The target is a GHMP kinase C-terminal domain-containing protein from Neoptera.

Target sequence: MDQMIATIGRENHAVLIDCRTKVTELVPLNDASLVFVITNSNVKHELASGEYAVRRRQCEQAAAALSKASLRDATLGQLENLKVRDGIDDVIYRRAHHVIGEIARTHQAATILKDTHDAKTFGQLMFVSHQSLKDDYEVSCPELDQLVEIAKSVDGVLGSRMTGGGFGGCTVSLVVKSAVTNLIEKIKNNYNGNPTFYIAKPSQGARIIQL

Starting minibinder sequence: DDEDEELTEEELELLEDMADEADEDDVNAFLLYLLLIILLALMQQSKSKQKPRLEKIAERLAKTFSDFIERVDSS

Backbone model:
């Protein structure tokens, strides 16, 4: 294992080091007051492979309507202009609005953390991303939405959003360390299921809390 | 403090599954970034045999994220 890691490290060394340096500069790993809390809803919702295929085809349809090879090549302004000039099916519009918006939010999030270390704005982008996944892409579920809404109500929670792409799964929350116990208690008291929690501290190792 | 708090096999599999989903396309770009941040935090603090497995996931996601940023910056 050590020899294999060293060999792989050499072959991919520049790529991994470069990416880690860039991400380290952009992440709030230098703020010991913040942690990530991962909350498992412990509810399985199967997003059938057919539903993923439907979303992909809808995104392809949106890109074609914009005369683009991919939604990566489009802007929200171009999408809005298309809607005003030609109209667009509401579902196709919302899928494009989500994807184009998520690309922009991801770039904005990386820039904000790099330039200003603004964890509050980063957390707000997490909330906006969840709302987009819920309303525009329609891949959330009541359990994940409830977990995010409870998290939003807790002082010291900067952001929260779903993580899974179709299994029910988890939310991830960015939380001031001193608010973690209150967040966990509020979820346990108000979530209609049986949650489990995992904490990842940016400046410390992961801790497992099994409740 | 608890130096032996390691991820279970189920948690490692969850991370690998989320990484597979995040690799697929731009729909999951924000999730990809969040996972990369979380993985870097786990790798910096981990002293266990799990570190090589986490590094492998992180290398994959870091490459995908770097490609994403380059494409966005070039458009």
């Amino acid at each position: 294992m050590d020899q294999m890691i060293a060999t792989i490290g050499r072959e991919n060394h520049a790529v991994l080091i470069d990416c880690r340096t860039k991400v380290t500069e952009l992440v709030p790993l230098n703020d010991a007051s913040l942690v990530f809390v991962i909350t498992n809803s412990n509810v399985k919702h199967e997003l059938a492979s057919g539903e993923y295929a439907v979303r992909r085809r809808q995104c392809e349809q949106a890109a074609a309507a914009l005369s683009k090879a991919s939604l990566r090549d489009a802007t929200l302004g171009q999408l809005e202009n298309l809607k005003v000039r030609d109209g667009i099916d509401d579902v196709i519009y919302r899928r494009a609005h989500h994807v184009i918006g998520e690309i922009a939010r991801t770039h904005q999030a990386a820039t904000i953390l790099k330039d200003t270390h603004d964890a509050k704005t980063f957390g707000q982008l997490m909330f906006v991303s969840h709302q987009s996944l819920k309303d525009d892409y329609e891949v959330s579920c009541p359990e994940l939405d409830q977990l995010v809404e409870i998290a939003k109500s807790v002082d010291g929670v900067l952001g929260s959003r779903m993580t899974g792409g179709g299994f029910g799964g988890c939310t991830v929350s960015l939380v001031v360390k001193s608010a973690v116990t209150n967040l966990i208690e509020k979820i346990k008291n108000n979530y209609n299921g049986n949650p489990t929690f995992y904490i990842a501290k940016p400046s410390q190792g992961a801790r497992i809390i099994q409740l | 403090d608890d130096e032996d708090e390691e991820l279970t096999e189920e948690e490692l599999e969850l991370l690998e599954d989320m990484a597979d989903e995040a690799d697929e396309d731009d729909v999951n770009a924000f999730l990809l970034y969040l996972l990369l941040i979380i993985l870097l935090a786990l790798m910096q603090q981990s002293k266990s045999k799990q570190k090589p497995r986490l590094e492998k996931i992180a290398e994959r996601l870091a490459k995908t994220f770097s490609d994403f940023i380059e494409r966005v910056d070039s458009s």

All structures and binding effects described here are computed estimates, untested by experiment.

The first step makes the binder replacements Asp26Glu, Val27Ala, Leu34Met and Ile69Met. Loop residues Asp26 and Val27 meet target Arg72 and Tyr137, respectively; Leu34 packs against target Phe122, Met126 and Arg161, and Ile69 grazes target His107. The binder is now predicted to bind more readily and becomes the baseline. In a shifted pose, Glu26 hydrogen-bonds to target Ser70 and the Arg72 backbone, while Met69 covers target Ile103, Thr106 and His107. Longer, flexible side chains may reach this surface better.

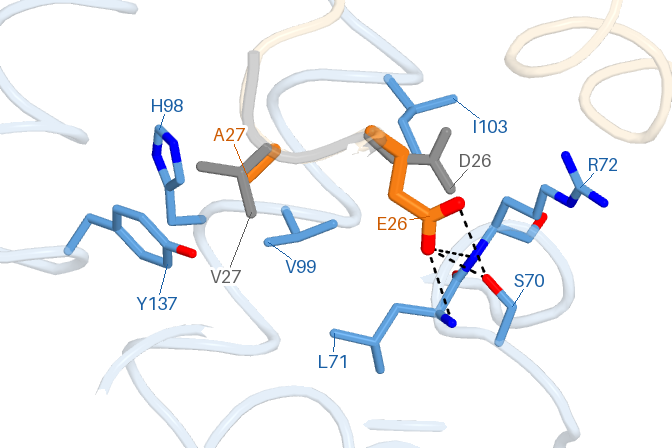
Asp26Glu and Val27Ala near target Ser70, Arg72 and Tyr137, with old side chains gray, new ones orange and target residues blue. Only one of the repeated predictions is pictured each time, with dashes for its possible hydrogen bonds; the text follows the consensus of the predictions, so the two can differ.

Next come Asp25Thr, Tyr33Leu, Lys51Glu and Glu55Trp. Tyr33, on helix 2, lies against target Ala109, Ala110, Leu113 and Phe122; Lys51 and Glu55 sit by target Arg20, and Asp25 makes little contact. Against the baseline, the set is predicted to give a better binder and is kept. Leu33 retains the alanine and leucine contacts, and the Lys51 repulsion disappears along with the Glu55 salt bridge. A compact fit or relieved repulsion could explain the gain.

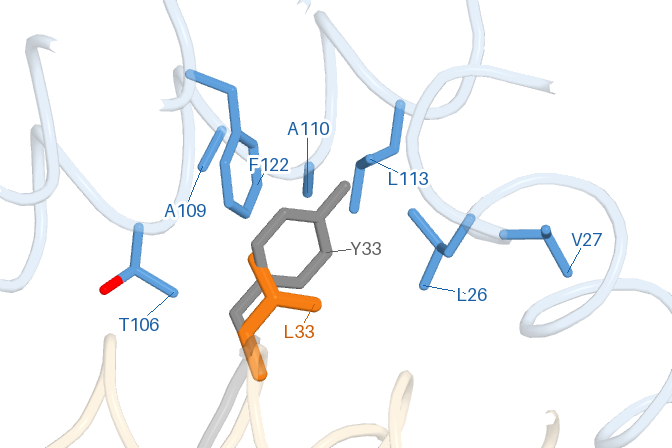
Tyr33Leu beside target Ala109, Ala110, Leu113 and Phe122.

Step 3 combines Glu3Leu, Ala27Met, Phe30Trp and Glu59Ala. Phe30, on helix 2, nestles among target Glu102, Phe122, Leu125 and Met126, and Ala27 meets target His98 and Tyr137; the glutamates are peripheral. Modeling suggests much poorer binding. Trp30 keeps most of its neighbors, but the pose moves and Met27 loses the backbone hydrogen bond to His98. Either larger side chain may crowd its site.

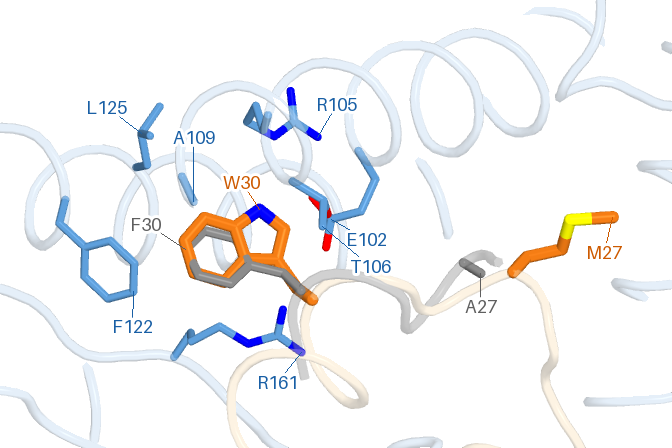
Phe30Trp and Ala27Met, with target Glu102, Phe122 and Leu125.

Leu14Asn and Leu33Phe alter a helix 1 contact with target Cys170 and Tyr198 and the helix 2 contact around target Ala109. The binder is expected to bind far less readily. Phe33 still packs broadly, whereas Asn14 leaves Tyr198, so lost nonpolar packing at position 14 is a plausible cause.

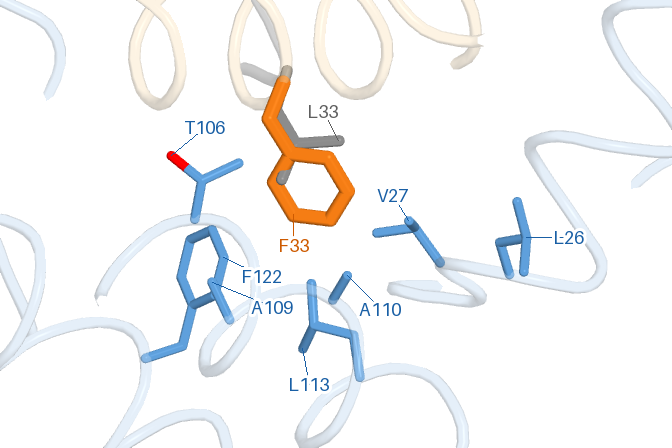
Leu33Phe against target Ala109, Ala110 and Phe122.

Step 5 pairs Glu26Leu with Phe68Ser. Glu26 forms a salt bridge with target Arg72 in the baseline, and Phe68, on helix 3, covers target Ile103 and Thr106. The pair is predicted to leave a poorer binder. Leu26 touches target Val99 instead, and Ser68 scarcely reaches the surface. Both the lost charge pair and the lost ring probably matter.

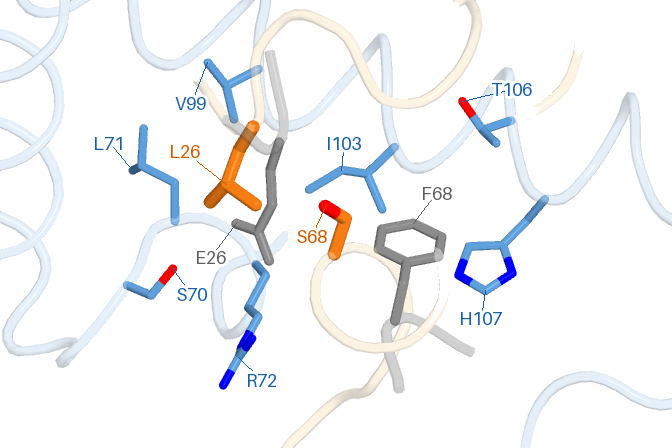
Glu26Leu and Phe68Ser near target Arg72, Val99 and Ile103.

Glu5Thr, Leu31Met, Ala62Ser and Phe68Arg follow. Leu31 rests on target Thr163 and Phe68 on target Ile103 and Thr106, while Glu5 and Ala62 make only glancing contacts. The calculation suggests poorer binding. Met31 adds target Arg161, but Arg68 gives up the ring's packing and approaches the like-charged target Arg72, whose salt bridge to binder Glu26 breaks. This again suggests a preference for nonpolar bulk at position 68.

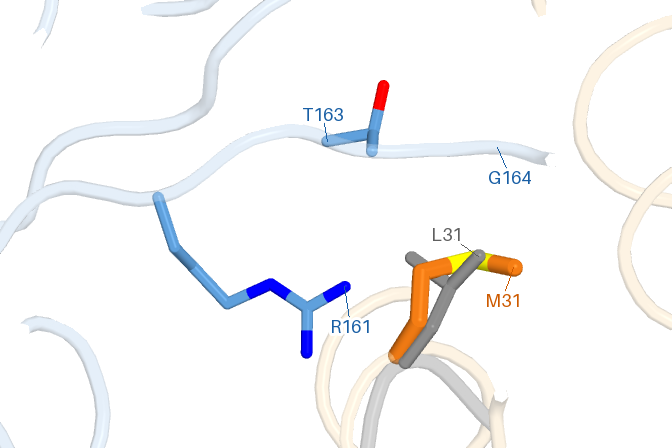
Leu31Met beside target Arg161, Thr163 and Gly164.

Step 7 introduces Glu11Gln, Phe30Tyr, Leu36Met and Gln44Arg. Glu11 lies against target Tyr198, Arg207 and Ile208, Phe30 occupies the site by target Phe122, and the other two lack steady contacts. The resulting binder is predicted to bind far less readily. Tyr30 gains a hydrogen bond to the Phe122 backbone, while Gln11 loses Arg207. Burying a hydroxyl or removing the acid may cost more than that bond returns.

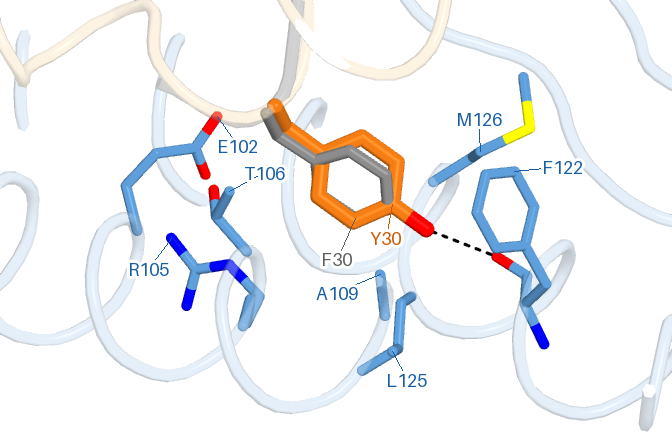
Phe30Tyr among target Glu102, Phe122, Leu125 and Met126.

Glu24Met, Glu26Asp, Ser66Trp and Met69Tyr come next. Glu26 pairs with target Arg72, Met69 packs against target His107, and Glu24 and Ser66 only brush the surface. Predicted binding is essentially unchanged, and the baseline stays. Asp26 preserves the salt bridge and Tyr69 the His107 contact, suggesting some tolerance at both positions. Trp66 reaches target Leu16 without a net gain for the set.

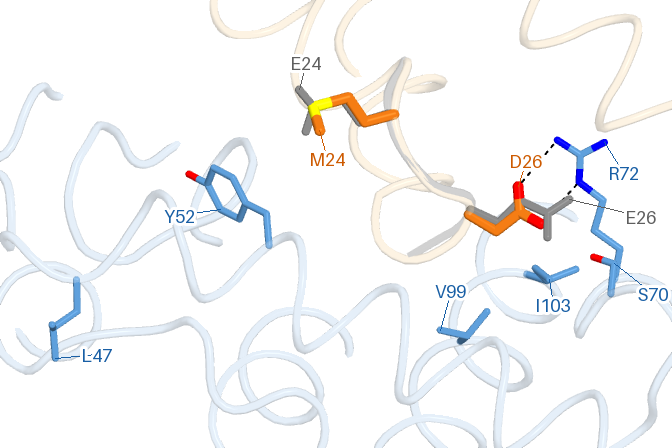
Glu26Asp and Glu24Met, with target Tyr52, Arg72 and Ile103.

Step 9 applies Glu26His and Phe30Ile to the partner of target Arg72 and the ring beside target Phe122 and Met126. Modeling suggests poorer binding. His26 keeps its packing but forms no salt bridge, and Ile30 no longer reaches Phe122 or Met126. The missing charge or isoleucine's branching near the backbone could be responsible.

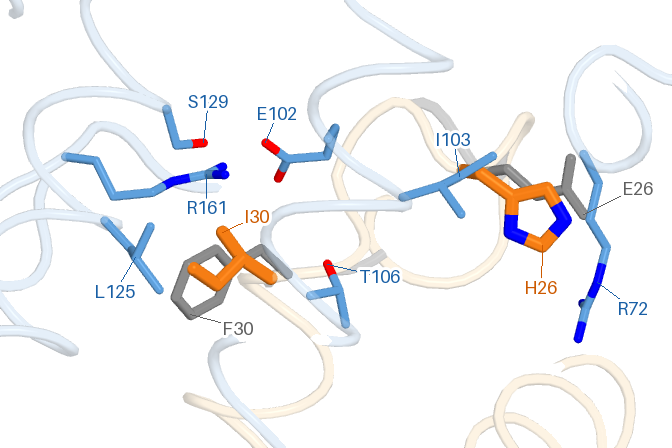
Phe30Ile and Glu26His near target Arg72, Glu102 and Leu125.

The next set is Glu26Asp, Leu36Glu, Gln45Glu and Val72Phe. Glu26 meets target Arg72, Gln45 target Gly205 and Val72 target His107; Leu36 has no steady partner. The binder is expected to bind less readily. Asp26 keeps the salt bridge, Phe72 adds target Ile103, and Glu45 leaves Gly205. These contacts do not clearly explain the decline.

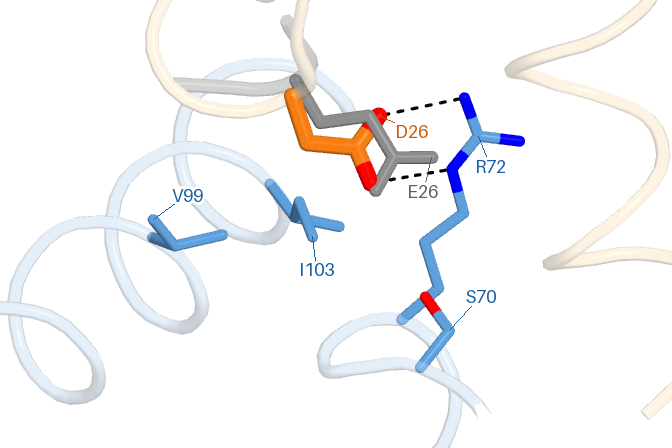
Glu26Asp near target Ser70, Arg72 and Ile103.

Step 11 makes Phe30Leu and Gln44Glu. Phe30 has broad contacts around target Phe122 and Met126, whereas Gln44 has no steady ones. Against the baseline, the pair is predicted to yield a better binder and is carried forward. Leu30 packs against Met126 and hydrogen-bonds through its backbone to target Glu102 and Thr106; Glu44 grazes target Arg20. As the pose shifts, binder Met34 reaches target Val172 and binder Glu5 pairs with target Lys201. Leucine may let helix 2 seat better while keeping the Met126 contact that isoleucine lacks, although Glu44 may also contribute.

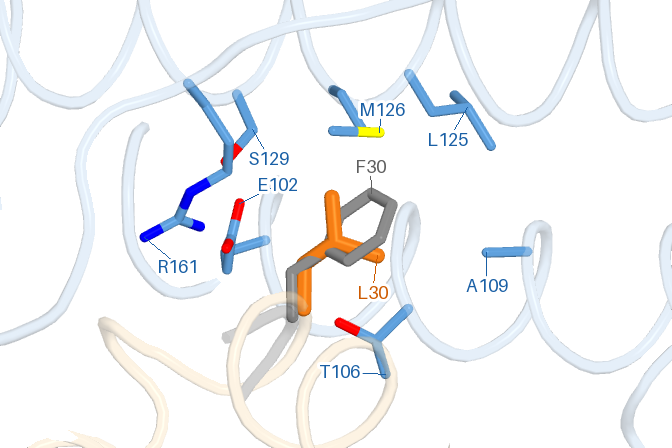
Phe30Leu among target Glu102, Thr106 and Met126.

Asp2Met, Ala27Asn, Phe65Ile and Val72Thr are then tested. Ala27 meets target His98 and Tyr137, Phe65 packs against target Leu26 and Ala110, Val72 touches target His107, and Asp2 is free. The calculation suggests much poorer binding. Asn27 loses the His98 hydrogen bond, Ile65 loses steady contact, and Thr72 moves off His107. Together these losses may loosen the loop and helix 3.

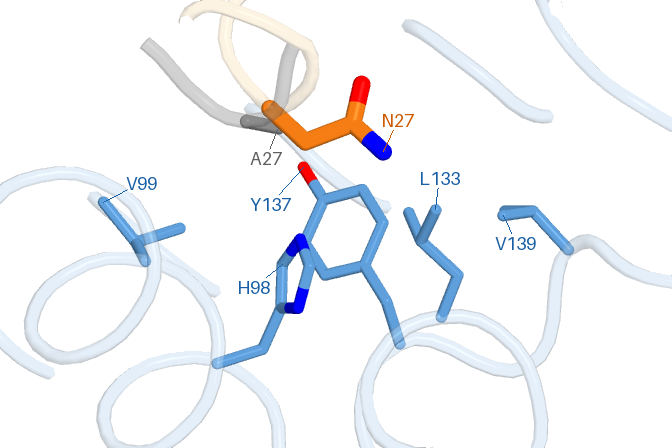
Ala27Asn near target His98 and Tyr137.

Step 13 combines Glu6Ala, Glu26Pro, Asn28Thr and Leu30Lys. Glu26 pairs with target Arg72 and Leu30 rests on target Met126; Glu6 and Asn28 touch the target only lightly. The binder is predicted to bind far less readily. No reliable placement emerges, so new contacts cannot be assigned. A charge in the largely nonpolar site and a proline replacing the loop's acid are both plausible causes.

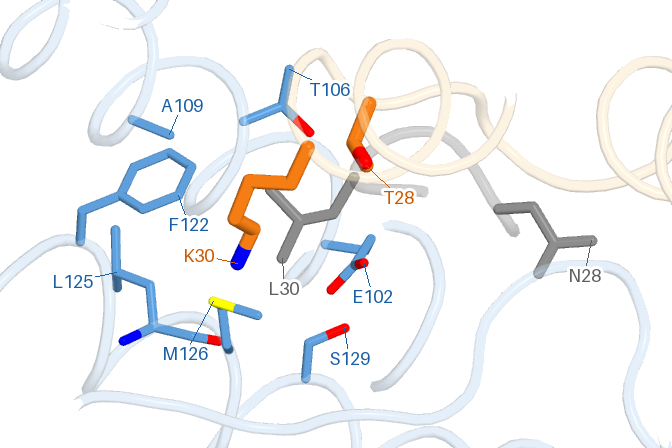
Leu30Lys and Asn28Thr, with target Glu102, Phe122 and Met126.

Glu21Arg, Asn28Thr, Leu36Ile and Glu44Arg follow. Glu21 hydrogen-bonds to the backbone of target Gly165, Leu36 packs against target Val23, and Asn28 and Glu44 make marginal contacts. The set is predicted to leave a much poorer binder. Arg21 trades its hydrogen bond for contact with target Phe167, and Ile36 disengages. The glycine-rich target loop may prefer an acid that can accept backbone hydrogen bonds.

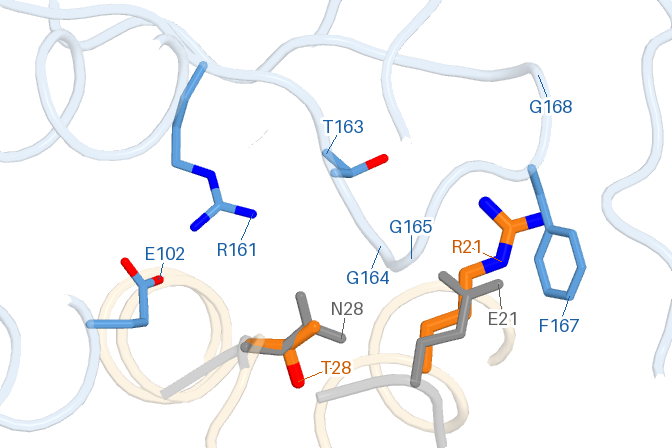
Glu21Arg and Asn28Thr near target Gly164, Gly165 and Phe167.

Step 15 pairs Leu31Asp with Ala41Ile, on helix 2, where the old residues touch target Thr163 and Ile209, respectively. Modeling suggests poorer binding. Asp31 gains a salt bridge with target Arg161 and hydrogen bonds to target Thr163 and Gly164, while Ile41 contacts target Phe36 and Pro202. However, binder Glu5 and Glu11 lose salt bridges as the pose shifts. Stripping water from the aspartate or accommodating the larger isoleucine may outweigh the local gains.

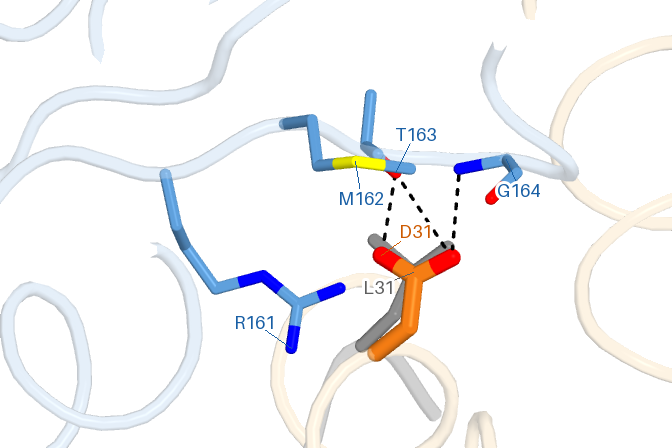
Leu31Asp beside target Arg161, Thr163 and Gly164.

Glu10Met, Glu11Lys, Glu21Pro and Ile38Pro replace three helix 1 acids that engage target Tyr198, Arg207 and Gly165, respectively, and a helix 2 residue against target Phe36 and Ile209. The binder is expected to bind far less readily. All four contacts fade or vanish. Lysine probably repels Arg207, and the prolines may distort their helices.

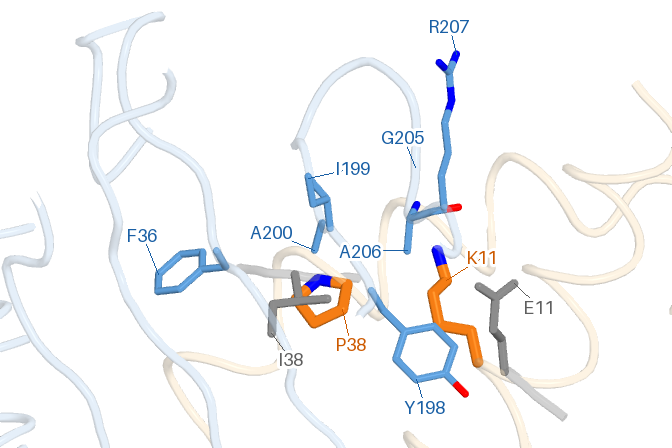
Ile38Pro and Glu11Lys near target Phe36, Tyr198 and Arg207.

The best design carries the replacements from steps 1, 2 and 11. It has a confidently modeled interface and is predicted to bind far better than the starting design.

Final sequence: DDEDEELTEEELELLEDMADEADETEANALLLLMLLIILLALMEQSKSKQEPRLWKIAERLAKTFSDFMERVDSS

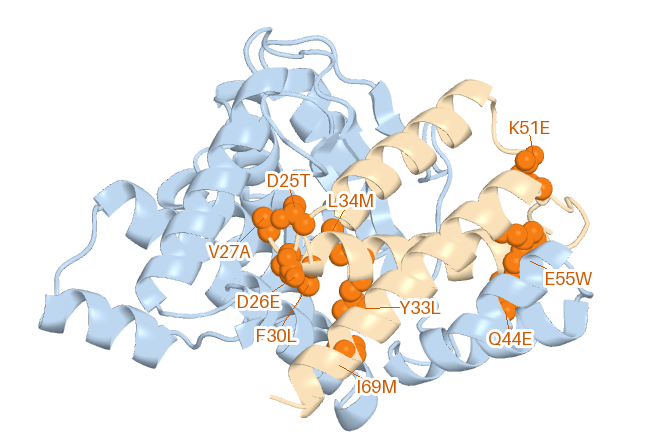
The final complex, with the target pale blue, the binder pale orange and side chains that differ from the start as orange spheres.

The predictions favor a nonpolar face on binder helix 2, with Leu30, Leu33, Met34, Ile37 and Ile38 covering target Met126, Ala109, Phe122 and Phe36. Binder Leu14 adds packing against target Tyr198. On helix 3, they favor aromatic rings at positions 65 and 68, against target Leu26 and Ile103, and a large side chain at 69 against target His107. Binder acids suit the polar sites: position 26 by target Arg72, positions 5 and 11 by target Lys201 and Arg207, and position 21 by target Gly165. Binder position 27 appears best kept small.

Because every step changes several residues, these preferences are inferences. The predictions argue against enlarging or charging binder position 30, putting polar residues at 14 or 68, reversing the interface acids, and placing proline within the helices. Additional contacts alone do not ensure better predicted binding.